The target is a hydrolase from Bacillaceae, with this sequence: MSLFDECGGKTPKHTEDHCNSCICNQFRRLTAGRIVDIIFSGVEYGNLVFMCFDSKTCCATFGDETGTFIADCNKVEAIRLVNG

The starting binder is an antibody Fv, made of VH and VL: VH: DVQLQESGPSLVKPSQTLSLTCSVTGDSISSGFWSWIRKFPGNRLEYMGYVFFNGNAYYNPSLKSRISITRDTSKNQYYLDLNSVTTEDTATYYCANIWGIYWGQGTLVTVSA VL: DIVLTQSPATLSVTPGNSVSLSCRASQSIRNKLHWYQQKSHESPRLLIKAASTRVSGIPSRFSGSGSGTDFTLSINSVETEDFGMYFCQQTAQEPWTFGGGTKLEIK

Backbone model:
């Protein structure tokens, strides 16, 4: 049950071509703990705390009040940095 | 059921460090986001800061030179340290998760000579 | 810092009547406005998040509206357990700030 405990945590250099959108690259650089809004299919999902990005799966993991929210970075249309 | 409980001194002298503990049960603090908020006499609330699951913290700039929020995941506790207190730091101190769903009961801390 | 101004400071109401509480922000905070209730000797309780989203378990007589700078918490048919303090909070810009509160008391 620890398959995603660290969420991959790595910052790959140039071998992860399927996660190449500008949003995916932003998630590679984003500091864990940043509070963001994301836009997905025209809908804003707010007050998400960024936890980690897994470049093998293109999954960005966030926390919200109900638990974990996971999004495919290739499907995220925009991010907004709320706390800074 | 997630529960938070503040503990620490109820009286601190000016110029000393105020140290409080929040004990969390029913969830692991390594998977959450945890904050300190205080309420002054006269019902004014101030958001002091929060600590992330990875140990990083955000602090209100008005407190930045005096505040530290840390955690000990093995004890499932997180902490507030406020240095160089004055009587203006007299308040009820609350621990809470970052989204305001879970709160401790609050602890009154009086700063007095 | 973003200043939240709540009005009125005190609101006296007979149970069964409806009330509206105002929160006004010094600059646009979009929908990043949250409403809390705090009764005597209790911790704050989140009622409404993101201007209009009622938190699970909060009675339907509570509702929130507004965006930008002007926000309203409405309580339809106030009950005796609703008396206490009400605070708004913004999370659009750090530092996160609270309004000064509205005291809801029995008339």
């Amino acid at each position: 049950m620890s398959l995603f405990d660290e969420c991959g945590g790595k910052t790959p250099k140039h071998t992860e071509d399927h996660c190449n959108s500008c949003i995916c690259n932003q998630f590679r650089r984003l500091t864990a703990g940043r509070i963001v809004d994301i836009i997905f299919s025209g809908v804003e999902y707010g007050n998400l705390v960024f936890m980690c990005f897994d470049s093998k799966t293109c999954c960005a993991t966030f926390g919200d009040e109900t638990g974990t929210f996971i999004a495919d970075c290739n499907k995220v249309e925009a991010i907004r940095l709320v706390n800074g | 059921d997630v529960q938070l409980q503040e503990s620490g001194p109820s009286l601190v002298k000016p110029s000393q460090t105020l140290s409080l503990t929040c004990s969390v049960t029913g969830d692991s603090i390594s998977s959450g986001f945890w904050s300190w908020i205080r309420k002054f006499p006269g019902n004014r609330l101030e958001y002091m800061g929060y600590v992330f699951f990875n140990g990083n913290a955000y602090y209100n700039p008005s407190l930045k030179s005096r505040i530290s929020i840390t955690r000990d995941t093995s004890k499932n506790q997180y902490y507030l340290d406020l240095n160089s207190v004055t009587t203006e730091d007299t308040a009820t101190y609350y621990c809470a998760n970052i989204w305001g769903i879970y709160w401790g009961q609050g602890t009154l801390v009086t700063v007095s000579a | 810092d973003i200043v939240l101004t709540q009005s009125p400071a005190t609101l006296s109401v007979t149970p069964g009547n409806s009330v509206s509480l105002s929160c006004r922000a010094s600059q646009s905070i979009r929908n990043k406005l949250h409403w809390y209730q705090q009764k005597s000797h209790e911790s704050p309780r989140l009622l409404i998040k993101a201007a209009s989203t009622r938190v699970s378990g909060i009675p339907s007589r509570f509702s929130g509206s507004g965006s930008g700078t002007d926000f309203t918490l409405s309580i339809n048919s106030v009950e005796t357990e609703d008396f206490g303090m009400y605070f708004c909070q913004q999370t659009a810009q750090e530092p996160w700030t609270f309004g000064g509160g509205t005291k809801l008391e029995i008339k």

The site is built from the target's strand residues G33, R34, I35, D37, E44, V49, F50, M51, G63 and R80, and its loop residues T31, A32, G46, N47, D64, E65, V82 and N83. Numbering runs sequentially along each chain and follows no antibody scheme. Every complex described here is modeled, and every binding outcome is a prediction drawn from those models. The starting antibody, our first lead, has no reliable placement on the target.

What happens when Y to F at position 58 of VH is paired with T to I at position 91 of VL? Predicted binding is essentially unchanged, and the starting design remains the current lead. Each mutation removes a hydroxyl, but neither antibody settles into a dependable pose, so there are no contacts to compare.

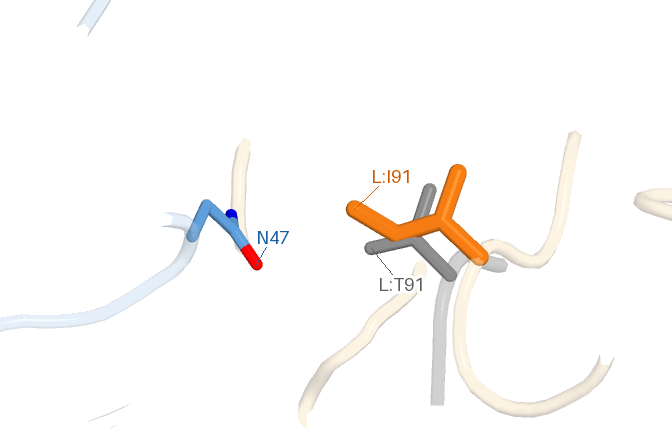
T to I at VL position 91 is shown near target N47, with the old side chain gray, the new one orange and the target blue. The close-ups each come from a single predicted structure, whose polar contacts are dashed; the description keeps to bonds found in a majority of the models.

How about a charge in CDR-H2, through F to E at position 52 of VH? The result is a predicted loss, and the variant is dropped. A carboxylate replaces an aromatic ring, though with the placement uncertain before and after, no contact explains the cost.

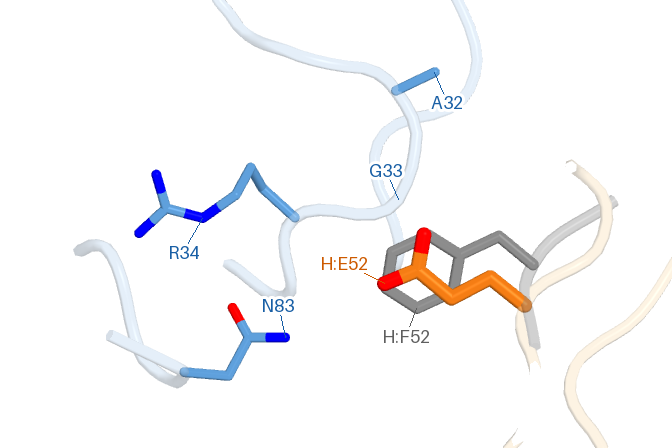
F to E at VL's partner chain, VH, position 52 appears with target A32, G33, R34 and N83.

Suppose VH takes F to P at position 33 and F to L at position 52, while VL takes E to L at position 94: which way does the prediction move? It moves to a loss, so the current lead stands. Two rings and a charge disappear from three loops, and proline restricts the CDR-H1 backbone. The pose is still unresolved, and no single mutation can be blamed.

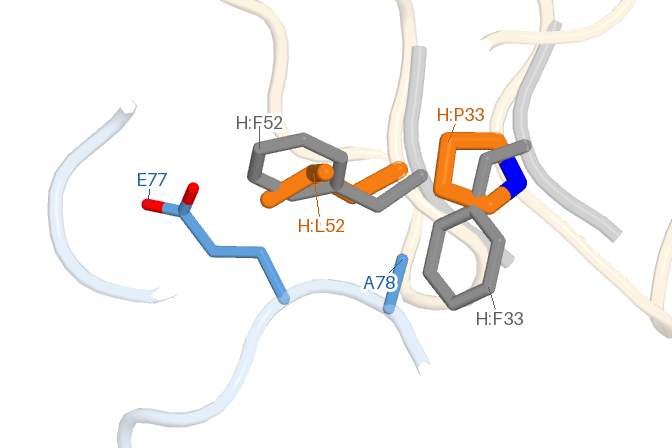
F to P at VH position 33 and F to L at VH position 52 are drawn near target E77 and A78, with the old binder laid onto the new pose.

What of two neighbors in VH, F to H at position 53 and N to F at position 54? They give a predicted loss and are set aside. The pair shifts a hydrophobic ring one step along CDR-H2, but the models are too uncertain to say why that hurts.

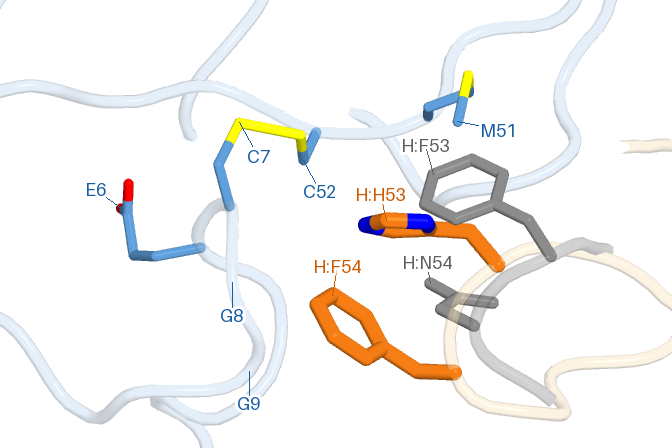
F to H at VH position 53 and N to F at VH position 54 appear near target E6 to G9, M51 and C52, with the old binder laid onto the new pose.

How does the antibody respond to I to L at position 98 of VH, together with E to Y at position 94 of VL? With a predicted gain, and this variant becomes the current lead. There is now a credible pose. In CDR-H3, VH L98 rests against target I35, a natural match of aliphatic side chains. In CDR-L3, VL Y94 lies against target N83 and makes a backbone-to-backbone hydrogen bond with target V82. That bond needs no particular side chain, so the ring may help by holding the loop in place. The credit belongs to the pair.

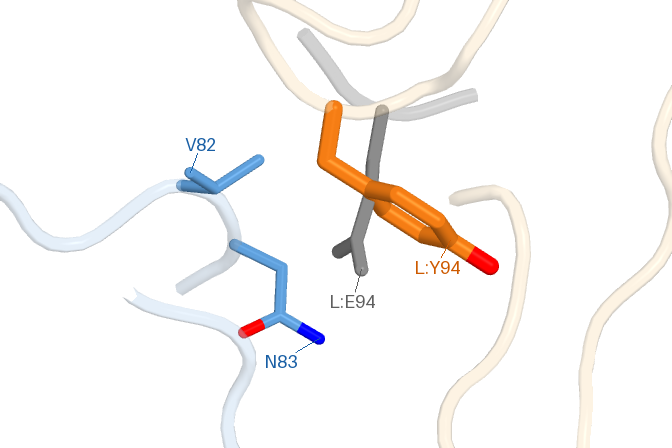
E to Y at VL position 94 is shown with target V82 and N83.

With those two carried forward, what follows from Y to V at position 50 and F to Y at position 52, both in VH? A large predicted loss follows. In the current lead, VH Y50 touches target I35 and hydrogen bonds to target N83 and the G33 backbone, while VH F52 covers target A32, G33, V49 and M51. The variant loses its defined pose. Valine cannot make the tyrosine's bonds, and a new hydroxyl may fit poorly on that nonpolar patch; either could be responsible.

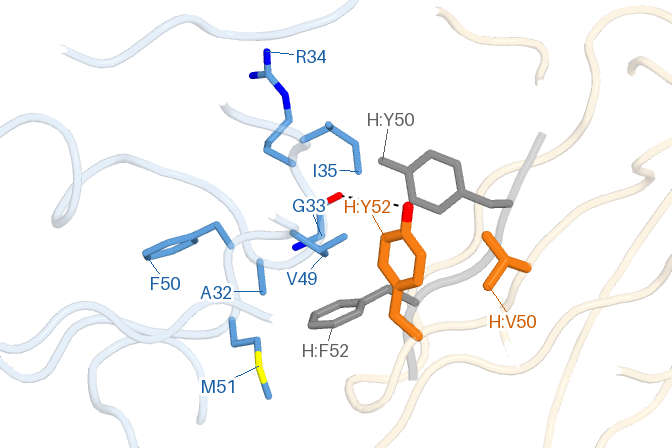
Y to V at VH position 50 and F to Y at VH position 52 appear with target A32 to I35 and V49 to M51.

What would you expect of Y to W at position 58 and W to M at position 99, again in VH? The predicted loss is large, and neither is kept. VH Y58 lies on target G33 and R34 and hydrogen bonds to the A32 backbone, while VH W99 spans target V49, G63, D64 and E65. After the mutations, no trustworthy pose remains. Flexible methionine probably cannot cover what the broad indole does, though tryptophan may also be too bulky at position 58.

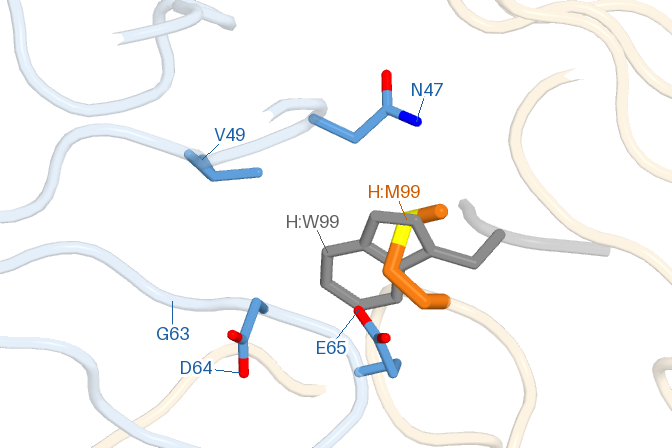
W to M at VH position 99 is drawn among target N47, V49, G63, D64 and E65.

And Y to F at position 58 of VH, on its own? This is a predicted gain, and it joins the current lead. The ring keeps its contact with target G33 and R34 but gives up the hydrogen bond to the A32 backbone. The contacts alone do not explain the improvement. Perhaps that bond does not repay the cost of stripping water from the hydroxyl.

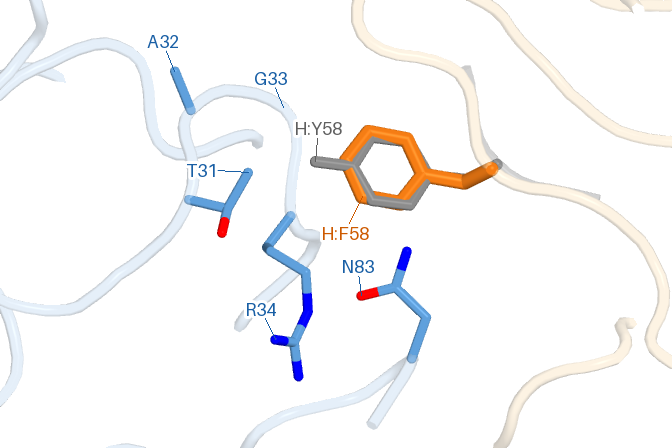
Y to F at VH position 58 is shown beside target T31 to R34 and N83.

What does T to I at position 91 of VL do by itself? It causes a large predicted loss, so threonine stays. VL T91, in CDR-L3, hydrogen bonds to target N47 through both backbone and side chain, and with isoleucine the antibody can no longer be placed reliably. A bulkier residue lacking a hydroxyl probably suits that amide poorly. The same mutation may pass unnoticed in the first variant because there is no settled interface to disrupt.

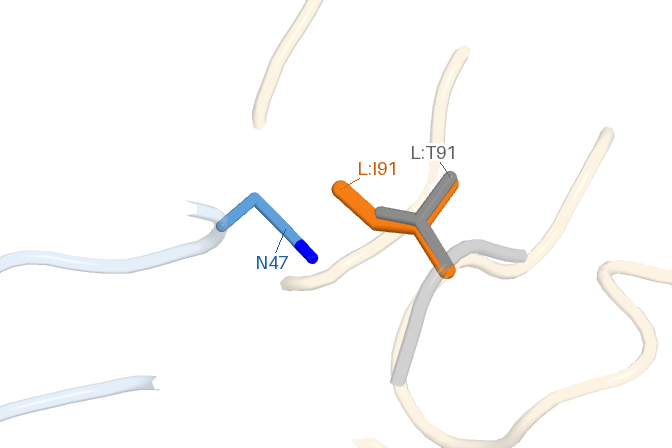
T to I at VL position 91 appears near target N47, with the variant laid onto the earlier design's pose.

How do F to I at position 33 and F to I at position 58 of VH fare together? They bring a large predicted loss and are discarded. VH F33 contacts target V49, VH F58 lies over target G33 and R34, and without the two rings the pose becomes uncertain. Glycine leaves its backbone exposed, a surface that a flat ring plausibly covers better than branched isoleucine, but the two effects cannot be separated here.

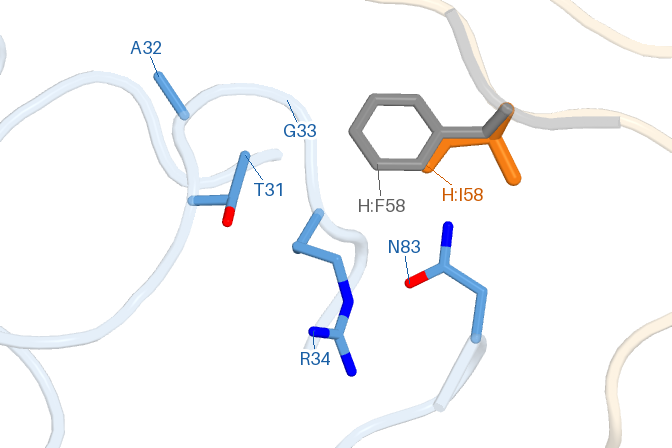
F to I at VH position 58 is drawn near target T31 to R34 and N83, with the variant laid onto the earlier design's pose.

Turning to VL, what comes of K to P at position 49 with W to F at position 96? A predicted gain makes this the current lead. VL F96 touches target I35, as the tryptophan does. In the framework, VL K49 gives up its salt bridge to target E65, and proline finds no lasting contact. Elsewhere, VL K32 loses its salt bridge to target D37 and meets N47, while VH F53 reaches target F4. A gain despite two lost salt bridges suggests a better overall seating, though either mutation could drive it.

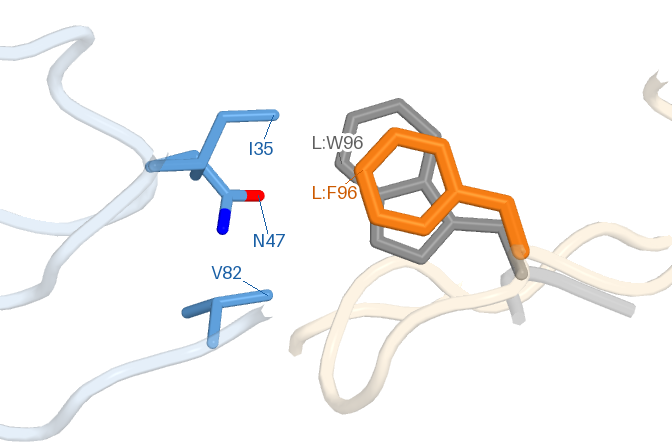
W to F at VL position 96 is shown with target I35, N47 and V82.

Where does F to L at position 58 of VH take us? To a large predicted loss, so phenylalanine is retained. Its packing on target G33 and R34 gives way to an unresolved pose. Since this mutation stands alone, we can infer that hydrophobicity is not enough here and that the flat aromatic shape matters.

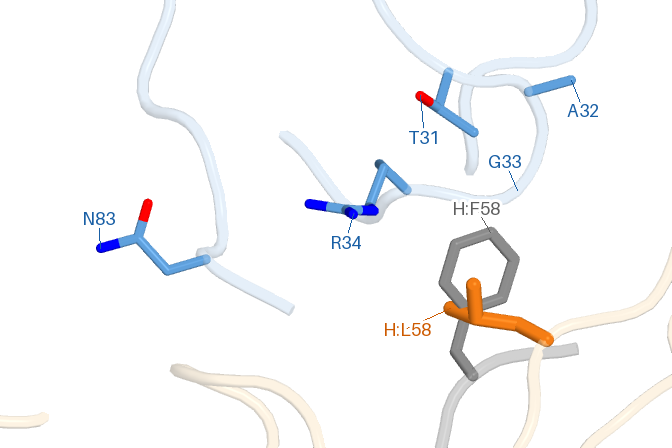
F to L at VH position 58 appears beside target T31 to R34 and N83.

What if F to E at position 52 of VH accompanies T to I at position 91 of VL? The models predict a large loss, and the current lead holds. VH F52 covers target F4, A32, G33 and M51, and VL T91 bonds twice to target N47; the variant has no dependable placement. Isoleucine at VL position 91 is very costly even alone, so this says little about the glutamate.

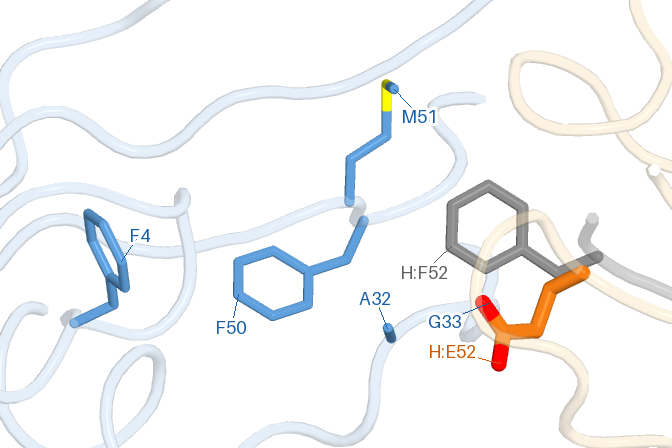
F to E at VH position 52 is drawn with target F4, A32, G33, F50 and M51.

What is the effect of F to A at position 33 and F to E at position 52 in VH, plus P to K at position 49 in VL? It is a predicted gain, and all three enter the current lead. VH A33 only grazes target V49, where the ring reaches both V49 and G63. VH E52 rests on target G33 and V49, a smaller footprint than phenylalanine's, and VL K49 recovers its salt bridge to target E65.

The neighbors change too. VH F53 leaves target F4 for V49 and G63, VH N54 gains a hydrogen bond to the target's M51 backbone, and VL K32 comes off target N47. Removing two rings may let CDR-H2 settle closer. Glutamate at position 52 is a predicted loss in the starting design, so its value seems to depend on its surroundings.

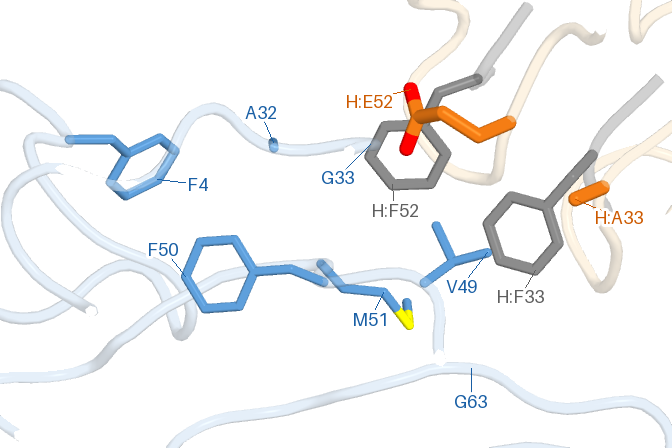
F to A at VH position 33 and F to E at VH position 52 appear among target F4, A32, G33, V49 to M51 and G63.

How does E to F at position 52 of VH play out alongside V to A at position 55 and F to W at position 96 of VL? As a predicted loss, which leaves the current lead in place. VH F52 adds contacts with target A32 and M51, but VH F53 lets go of target V49 and G63, and VH N54 loses its backbone bond to target M51. VL position 96 touches target I35 either way, and VL position 55 has no steady contact in either form. The ring at position 52 may displace its neighbors, although the VL mutations could contribute.

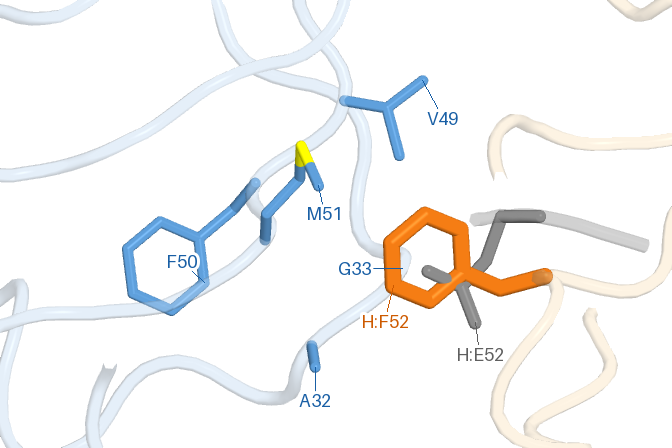
E to F at VH position 52 is shown with target A32, G33 and V49 to M51.

The best design overall, a large predicted gain over the start, carries A33, E52, F58 and L98 in VH and Y94 and F96 in VL: VH: DVQLQESGPSLVKPSQTLSLTCSVTGDSISSGAWSWIRKFPGNRLEYMGYVEFNGNAFYNPSLKSRISITRDTSKNQYYLDLNSVTTEDTATYYCANLWGIYWGQGTLVTVSA VL: DIVLTQSPATLSVTPGNSVSLSCRASQSIRNKLHWYQQKSHESPRLLIKAASTRVSGIPSRFSGSGSGTDFTLSINSVETEDFGMYFCQQTAQYPFTFGGGTKLEIK

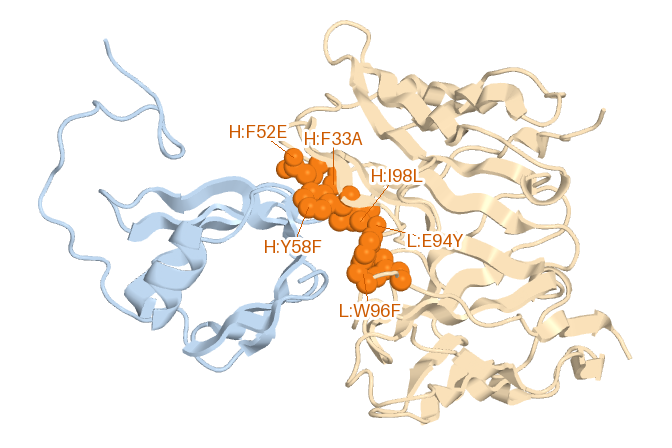
The whole final complex is shown with the target pale blue, the binder pale orange and the side chains that differ from the start as orange spheres.

So what does this target want from a binder? The predictions favor aromatic and aliphatic cover for its strands: VH F58 over target G33 and R34, VH F53 and W99 around target V49 and G63, and VH Y50, VH L98 and VL F96 on target I35. They also favor well-placed hydrogen bonds, from VH Y50 to target G33 and N83, VH N54 and N56 to the target backbone at M51 and A32, VL T91 and VH W99 to target N47, and the VL Y94 backbone to target V82. Basic side chains answer the target's acids in the final model, with VL R30 meeting D37, VL K32 meeting D37 and E44, and VL K49 meeting E65.

The predictions most clearly disfavor an aliphatic residue at VH position 58 and isoleucine at VL position 91. Replacing VH Y50 or W99 also looks risky, though each is tested only in a pair. At VH positions 33 and 52, the favored design uses smaller side chains while their neighbors make more contact, so judge each mutation by what the whole loop does around it.